# Design review: a minibinder against the FAD-binding domain of a dihydroorotate dehydrogenase subunit

The binder covered a surface made of strands, loops and the end of a helix. The strands supplied nonpolar methionine, isoleucine and proline side chains, while the loops mixed aromatic rings with glycines and accessible backbone. This surface belonged to the FAD-binding FR-type domain of the probable dihydroorotate dehydrogenase B (NAD(+)) electron transfer subunit from Thermoplasma volcanium.

Target sequence: MINLKIEENVKESQNVNTLYFNWDQDIRPGQFAMIWIPGYGEIPMSFSGLGRRKSITVKAYGSASRKLTELKAGDDLFLRGPYGNGFDV

Starting minibinder, 93 residues: MDLFEFLAQFFGPASSSDDAKTELKVLLNMYRFMKKQGYSEKDVQKQKSVAEKFIKANGMDVDVEGYDYSDPDNYFPDDEIANIIDQQKAALQ

The two are predicted to dock like this:
């Protein structure tokens, strides 16, 4: 279980937010992480940004994903991964 | 490339048995979700084939139709499975 800090939360639309965090981990397109949200369980999330400044773009479909969209800069992000082989370049 | 070709390509042999279990959980919950949501039989069978290919590639002893979704360790809520399906579709763009 890895604990990262949310750097920025950008509201993209009414129910969509992009969360930015620094993670020096190589991530390939198609790979995902299991995001652990205390009290809500784990959910799988792909990455929308793959650089050192990673991002996930979350639609608030359910209670766990809604909780993710409510995180603020400085809040903890708990994850396991990456999962999936991704696309080899 | 369609979604199922993408998933089959990106869910190859896992790095460990624990990683394989996590990845298979996602694939099988996608299969359950697609059946429940009324995806075409063609698409449902494609997702089943994705999961079966993954099982074979990882030497796992899992029957796709016998997977126990009543075990909370095996289950993801439908709303959260919809999220990752949408994200994988967006990654194809």
């Amino acid at each position: 279980m890895i604990n990262l800090k949310i750097e920025e939360n950008v509201k993209e639309s009414q129910n969509v937010n992009t969360l930015y965090f620094n993670w020096d981990q190589d991530i390939r397109p198609g790979q995902f992480a299991m995001i652990w949200i205390p009290g809500y369980g784990e959910i799988p999330m792909s990455f929308s940004g793959l650089g050192r400044r990673k991002s996930i773009t979350v639609k608030a479909y359910g209670s766990a994903s809604r909780k993710l969209t409510e995180l603020k800069a400085g809040d903890d992000l708990f994850l396991r991964g990456p999962y999936g082989n991704g696309f080899d370049v | 490339m369609d979604l199922f070709e993408f998933l089959a390509q990106f869910f190859g042999p896992a790095s460990s048995s624990d990683d394989a279990k996590t990845e298979l959980k996602v694939l099988l919950n996608m299969y359950r979700f697609m059946k429940k949501q009324g995806y075409s039989e063609k698409d449902v069978q494609k997702q089943k084939s994705v999961a079966e290919k993954f099982i074979k590639a990882n030497g796992m002893d899992v029957d796709v139709e016998g997977y126990d979704y009543s075990d909370p360790d095996n289950y993801f809520p439908d709303d959260e499975i919809a999220n990752i399906i949408d994200q994988q579709k967006a990654a194809l763009q």

All structures and binding effects described here were computed with a model, and none was measured. Each trial altered the binder in the current lead, meaning the best design up to that point, and was judged against that lead.

## Trial 1: F6D and F76K

Binder F6, in helix 1, only grazed target G30, while binder F76, in a loop, rested against target M34 and P44. Grafting F6D and F76K onto the starting design loosened its predicted grip, and the pair was dropped.

The variant could not be placed reliably on the target. Trading aromatic rings for charges probably cost nonpolar contact, but this trial could not divide the blame.

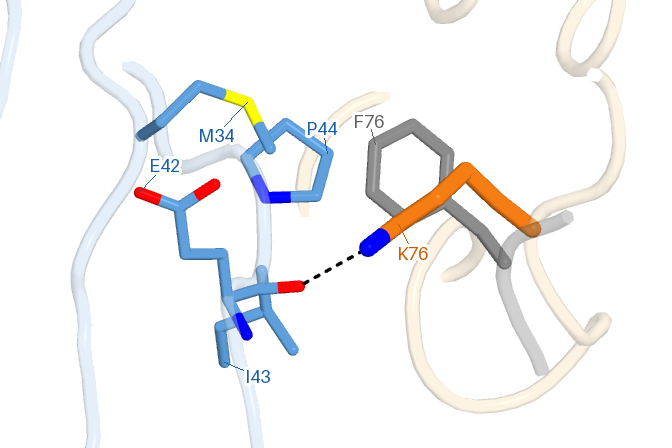
F76K is shown with target M34, E42, I43 and P44, with the old side chain in gray, the new one in orange and target residues in blue. These views use one predicted model apiece and draw its polar contacts as dashes; the text goes by what most predictions agree on, which may be fewer bonds.

## Trial 2: Q87Y

Binder Q87, in helix 4, lay against target M45 and S46 and hydrogen-bonded to the backbone of target S46 and T57. Q87Y pushed predicted binding downward, so the starting design remained the current lead.

No dependable bound arrangement emerged. A rigid tyrosine ring probably could not reproduce the backbone bonds of glutamine's flexible amide.

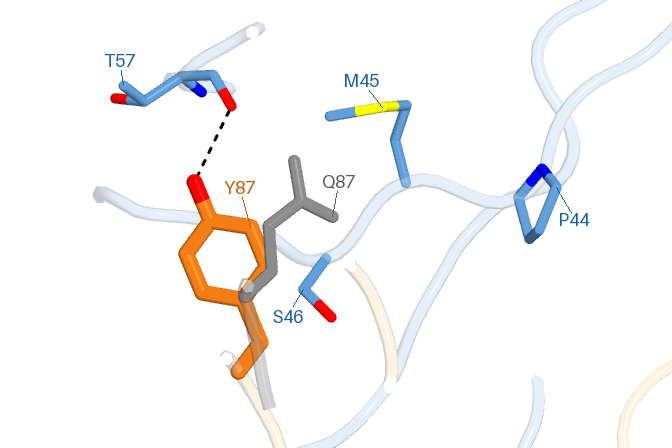
Q87Y is shown with target P44, M45, S46 and T57.

## Trial 3: I84F

Binder I84, in helix 4, sat against target F32 and P44. The binder with I84F was predicted to outbind the starting design and became the current lead.

The new ring kept the same partners, although binder Q88 lost its hydrogen bond to the backbone of target G30. A broad aromatic face likely suited the target's phenylalanine and proline rings better than branched isoleucine had.

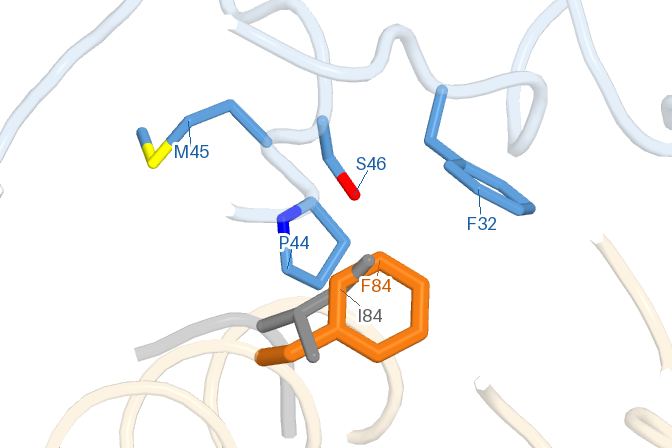
I84F is shown with target F32, P44, M45 and S46.

## Trial 4: E23D

Binder E23, in helix 2, lay along target Y83 and hydrogen-bonded to the backbone of target G84. Grafting E23D onto the current lead weakened its modelled hold, and glutamate was retained.

Aspartate kept the hydrogen bond but no longer rested on target Y83, and binder V26 lost contact with target P44. Since the charge was unchanged, glutamate's extra length was probably what mattered.

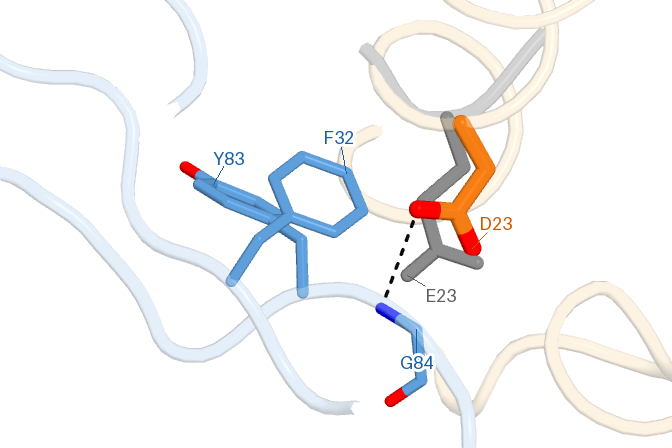
E23D is shown with target F32, Y83 and G84.

## Trial 5: G12S and P13N

Binder loop residues G12 and P13 each brushed target N85. Together, G12S and P13N moved predicted binding essentially nowhere, and neither was kept.

The serine hydrogen-bonded to target N85, the asparagine stayed in marginal contact, and binder Q87 gained contact with target M45. A hydrogen bond from a loop may do little more than replace one to water.

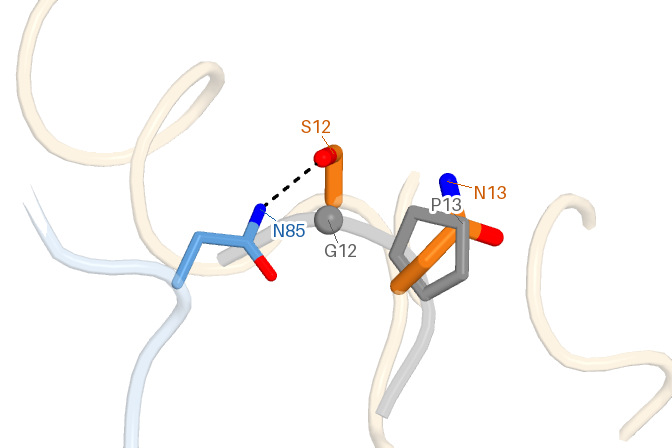
G12S and P13N are shown with target N85.

## Trial 6: F84W

Binder F84, in helix 4, covered target F32 and P44. The binder with F84W surpassed the current lead in predicted binding and replaced it.

Tryptophan kept those partners and also reached target M45. Binder E80 gained a hydrogen bond to the backbone of target G62, and binder Q87 shifted its packing from target S46 to M45. The progression from isoleucine through phenylalanine to tryptophan suggested that this patch rewarded a larger aromatic surface.

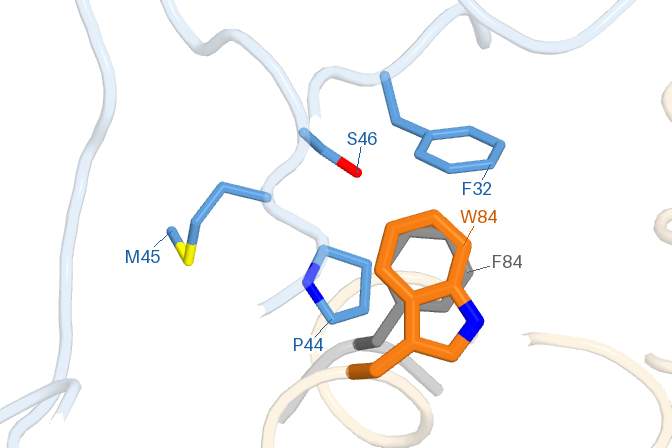
F84W is shown with target F32, P44, M45 and S46.

## Trial 7: Q87T

In the current lead, binder Q87 touched target M45 and hydrogen-bonded to the backbone of target S46. Introducing Q87T greatly loosened the predicted grip, and the substitution was rejected.

Threonine only skimmed target S46. Binder E80 lost its bond to target G62, while binder N83 gained one to the backbone of target K59. Though polar, threonine was probably too short to reach the backbone that glutamine had engaged.

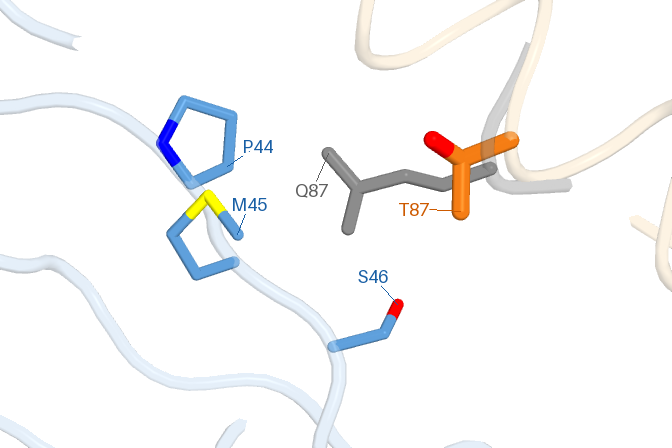
Q87T is shown with target P44, M45 and S46.

## Trial 8: D79Y

Binder D79, in helix 4, nestled against target Y61 and G62. D79Y pushed computed binding sharply downward, so aspartate stayed.

Tyrosine touched the same residues, but binder E80 lost its bond to target G62, binder A82 left target Y61, and binder W84 left target M45. The bulky ring may have disturbed the seating of the whole helix.

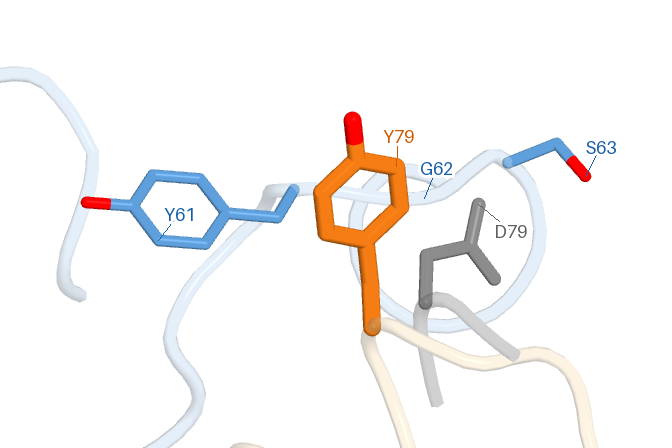
D79Y is shown with target Y61, G62 and S63.

## Trial 9: E65D

Binder E65 lay in a loop and made no lasting contact with the target. The binder with E65D roughly matched the current lead in predicted binding and was not carried forward.

Aspartate also stayed clear of the target, which probably explained why shortening this side chain mattered so little.

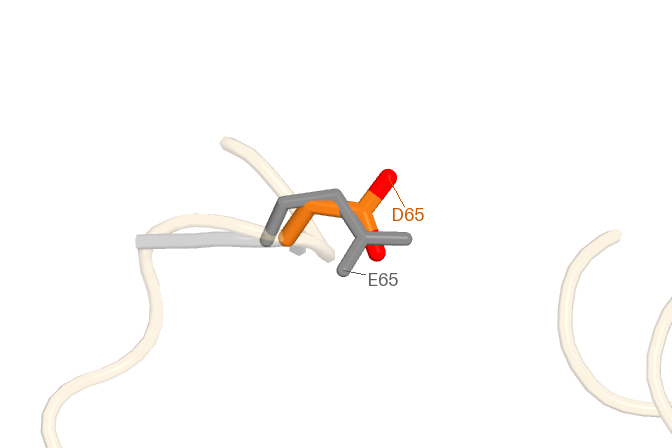
E65D is shown with no target residue near enough to draw.

## Trial 10: F76K

The ring of binder F76 now met target M34, E42 and P44. Grafting F76K alone onto the current lead severely weakened its predicted hold, and the lead stood.

The model found no trustworthy placement for the variant. Lysine might in principle have paired with target E42, but covering the nonpolar methionine and proline seemed more important. This substitution could also have accounted for the loss in trial 1.

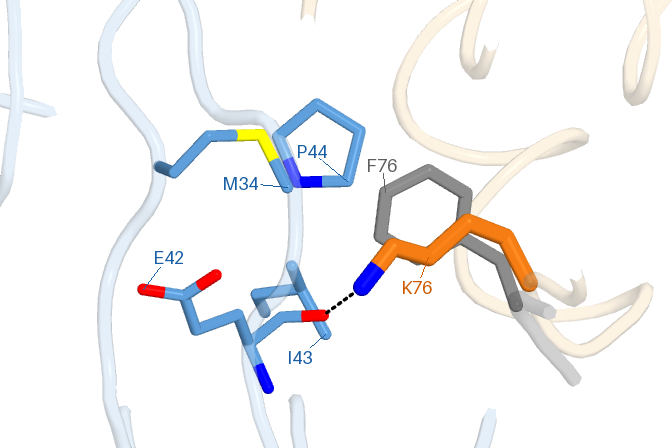
F76K is shown with target M34, E42, I43 and P44.

## Trial 11: E23D

With tryptophan now at binder position 84, binder E23 still leaned on target Y83 and bonded to the backbone of target G84. In this setting, E23D drove predicted binding far down and was again discarded.

Aspartate made only glancing contact with target F32, Y83 and G84, and binder E80 lost its bond to target G62. Insufficient reach again seemed likely, and this time the bond to target G84 disappeared too, consistent with the larger penalty.

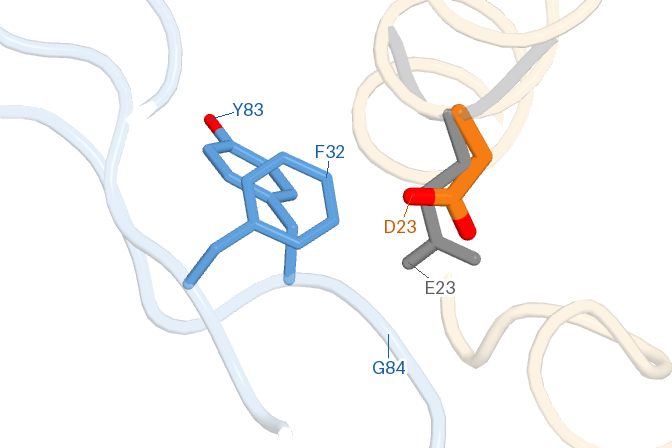
E23D is shown with target F32, Y83 and G84.

## Trial 12: E80M and N83M

In helix 4, binder E80 contacted target I43, A64 and S65, hydrogen-bonding to the backbone of target G62, A64 and S65 and to that serine's side chain. Binder N83 touched target Y61. The binder with E80M and N83M was predicted to underperform the current lead and was set aside.

Binder M80 kept the packing without the hydrogen bonds, and binder M83 moved onto target M45, V58 and K59. Binder D86 and Q87 stopped resting on target Y61 and M45, respectively. Either lost polar bonds or displaced neighbours could have been responsible, and neither substitution was tested alone.

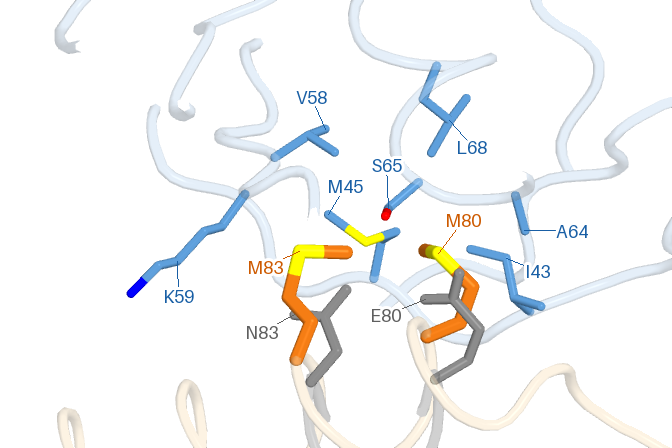
E80M and N83M are shown with target I43, M45, V58, K59, A64, S65 and L68.

## Trial 13: Q87F

Binder Q87 still lay against target M45 and bonded to the backbone of target S46. Q87F sent modelled binding steeply downward, and glutamine remained.

The ring pressed against target S46 but could not hydrogen-bond, and binder E80 lost its bond to target G62. Alongside tyrosine and threonine, this result suggested that the position needed both glutamine's reach and its amide.

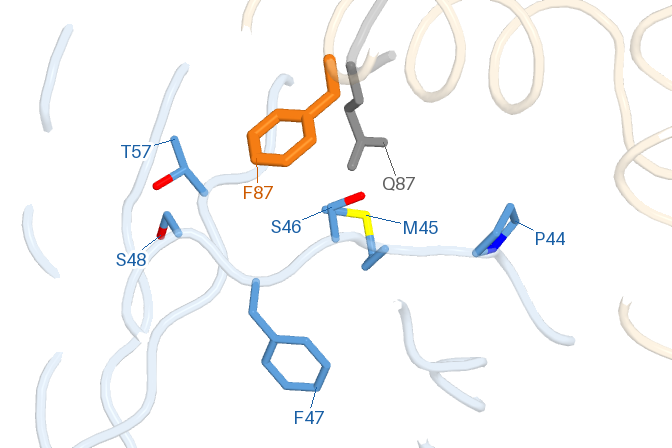
Q87F is shown with target P44, M45, S46, F47, S48 and T57.

## Trial 14: V26A

Binder V26, in helix 2, fitted against target F32 and P44. Putting V26A into the current lead greatly loosened its predicted grip, so valine was kept.

Alanine reached only target F32. Binder F76, E80 and D86 lost contacts with target E42, G62 and Y61, respectively. Binder N83 and W84 gained hydrogen bonds to target K59 and S46, respectively, and binder D86 formed a salt bridge with target K59. These polar gains apparently could not repay the missing nonpolar bulk.

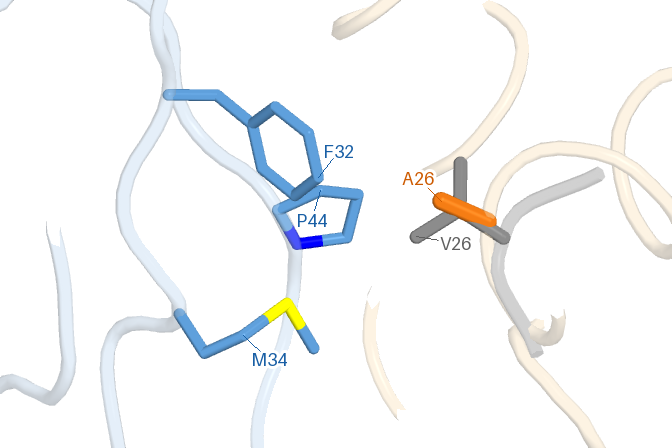
V26A is shown with target F32, M34 and P44.

## Trial 15: F10N

Binder F10, in helix 1, lay across target G30, G86 and F87 and shared a backbone-to-backbone hydrogen bond with target N85. The binder with F10N was predicted to outbind the current lead by a wide margin and took its place.

Asparagine kept that bond, added hydrogen bonds to the backbone of target G30, N85 and G86, and touched target G84 and F87. The backbone of binder Q9 also bonded to target N85, and binder N83 to the backbone of target K59. These glycine-rich loops probably offered peptide groups that a small amide could satisfy and a ring could only cover.

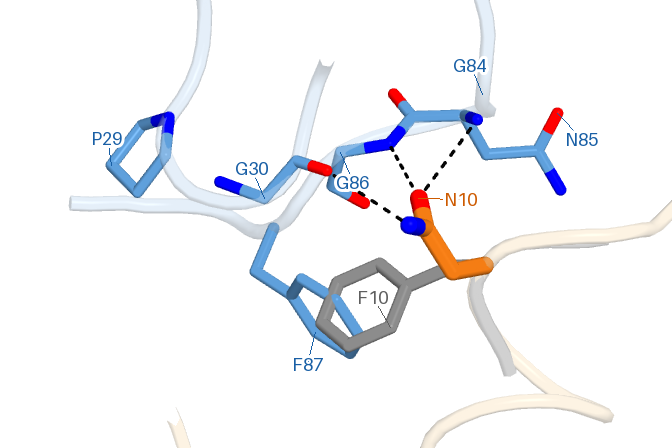
F10N is shown with target P29, G30, G84, N85, G86 and F87.

## Trial 16: F6A and E80G

Binder F6 rested on target F87. Binder E80 contacted target I43 and S65, with hydrogen bonds to target A64 and S65. Together, F6A and E80G pushed predicted binding upward, and both entered the current lead.

Alanine still met target F87, while glycine only grazed target I43 and P44. Binder D79 now hydrogen-bonded to target G62, A64 and S65, and binder P77 replaced F76 against target I43. Binder N10 gained packing against target G86, while binder Q9 lost its bond to target N85. Removing glutamate may have let the neighbouring aspartate take over its role, but neither substitution could be credited separately.

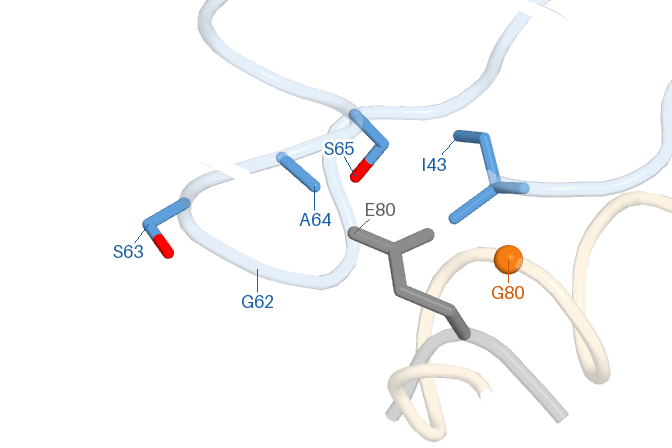
E80G is shown with target I43, G62, S63, A64 and S65.

## Trial 17: T22S

Binder T22, in helix 2, touched target M34 and Y83. Grafting T22S onto the current lead left its predicted grip about unchanged, and threonine was retained.

Serine kept target Y83 but lost M34, while binder F76 regained target I43. Threonine's methyl group seemingly contributed little, or the new contact offset its loss.

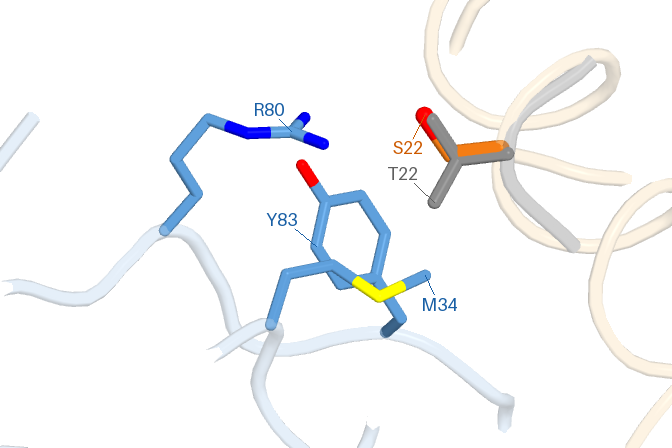
T22S is shown with target M34, R80 and Y83.

## Trial 18: A6T

Binder A6, in helix 1, sat against target F87. The binder with A6T fell short of the current lead in predicted binding and was not adopted.

Threonine kept that contact, but binder M1 lost its own with target F87, while binder K25 gained a salt bridge to target E42. Branched threonine generally suits helices less well than alanine and may have shifted the binder's N-terminus.

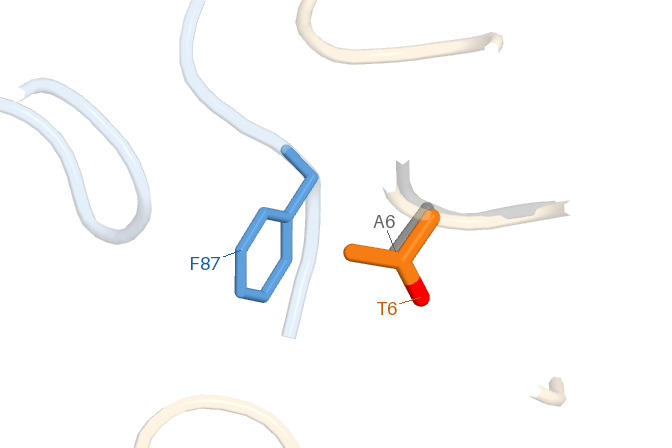
A6T is shown with target F87.

## The design with F6A, F10N, E80G and I84W

The best design overall came from trial 16. Its predicted binding was far better than that of the starting design, and its interface was modelled with confidence.

Final sequence: MDLFEALAQNFGPASSSDDAKTELKVLLNMYRFMKKQGYSEKDVQKQKSVAEKFIKANGMDVDVEGYDYSDPDNYFPDDGIANWIDQQKAALQ

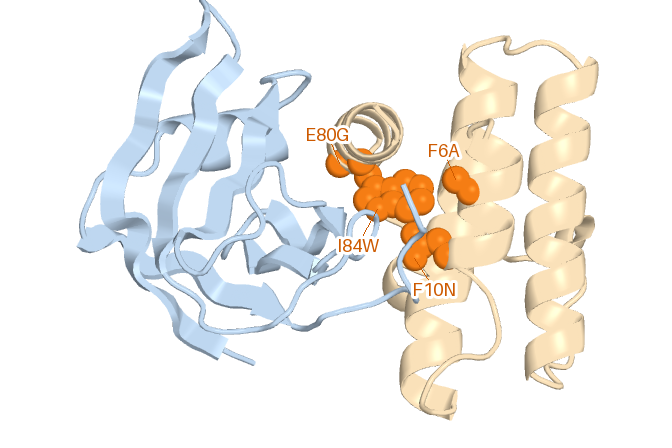
The whole final complex is shown with the target in pale blue, the binder in pale orange and the side chains that differ from the start as orange spheres.

## What the predictions favored against this target

Over target F32, M34, P44 and M45, the predictions favored nonpolar bulk: tryptophan at binder position 84, phenylalanine at 76 and valine at 26. Where the target offered backbone, they favored polar side chains of matching length. Binder N10 engaged target G30, N85 and G86, binder Q87 reached target S46 and T57, and binder E23 lay along target Y83 to reach G84.

Beside target G62 to S65, the preferred arrangement was binder D79 with G80, although that glycine was assessed only together with alanine at binder position 6. Binder positions 12, 13, 22 and 65 tolerated the substitutions tried.

On the binder, the predictions argued against lysine at 76, a shorter side chain at 23 or 26, tyrosine at 79, a ring or threonine at 87, threonine in place of alanine at 6, and paired methionines at 80 and 83.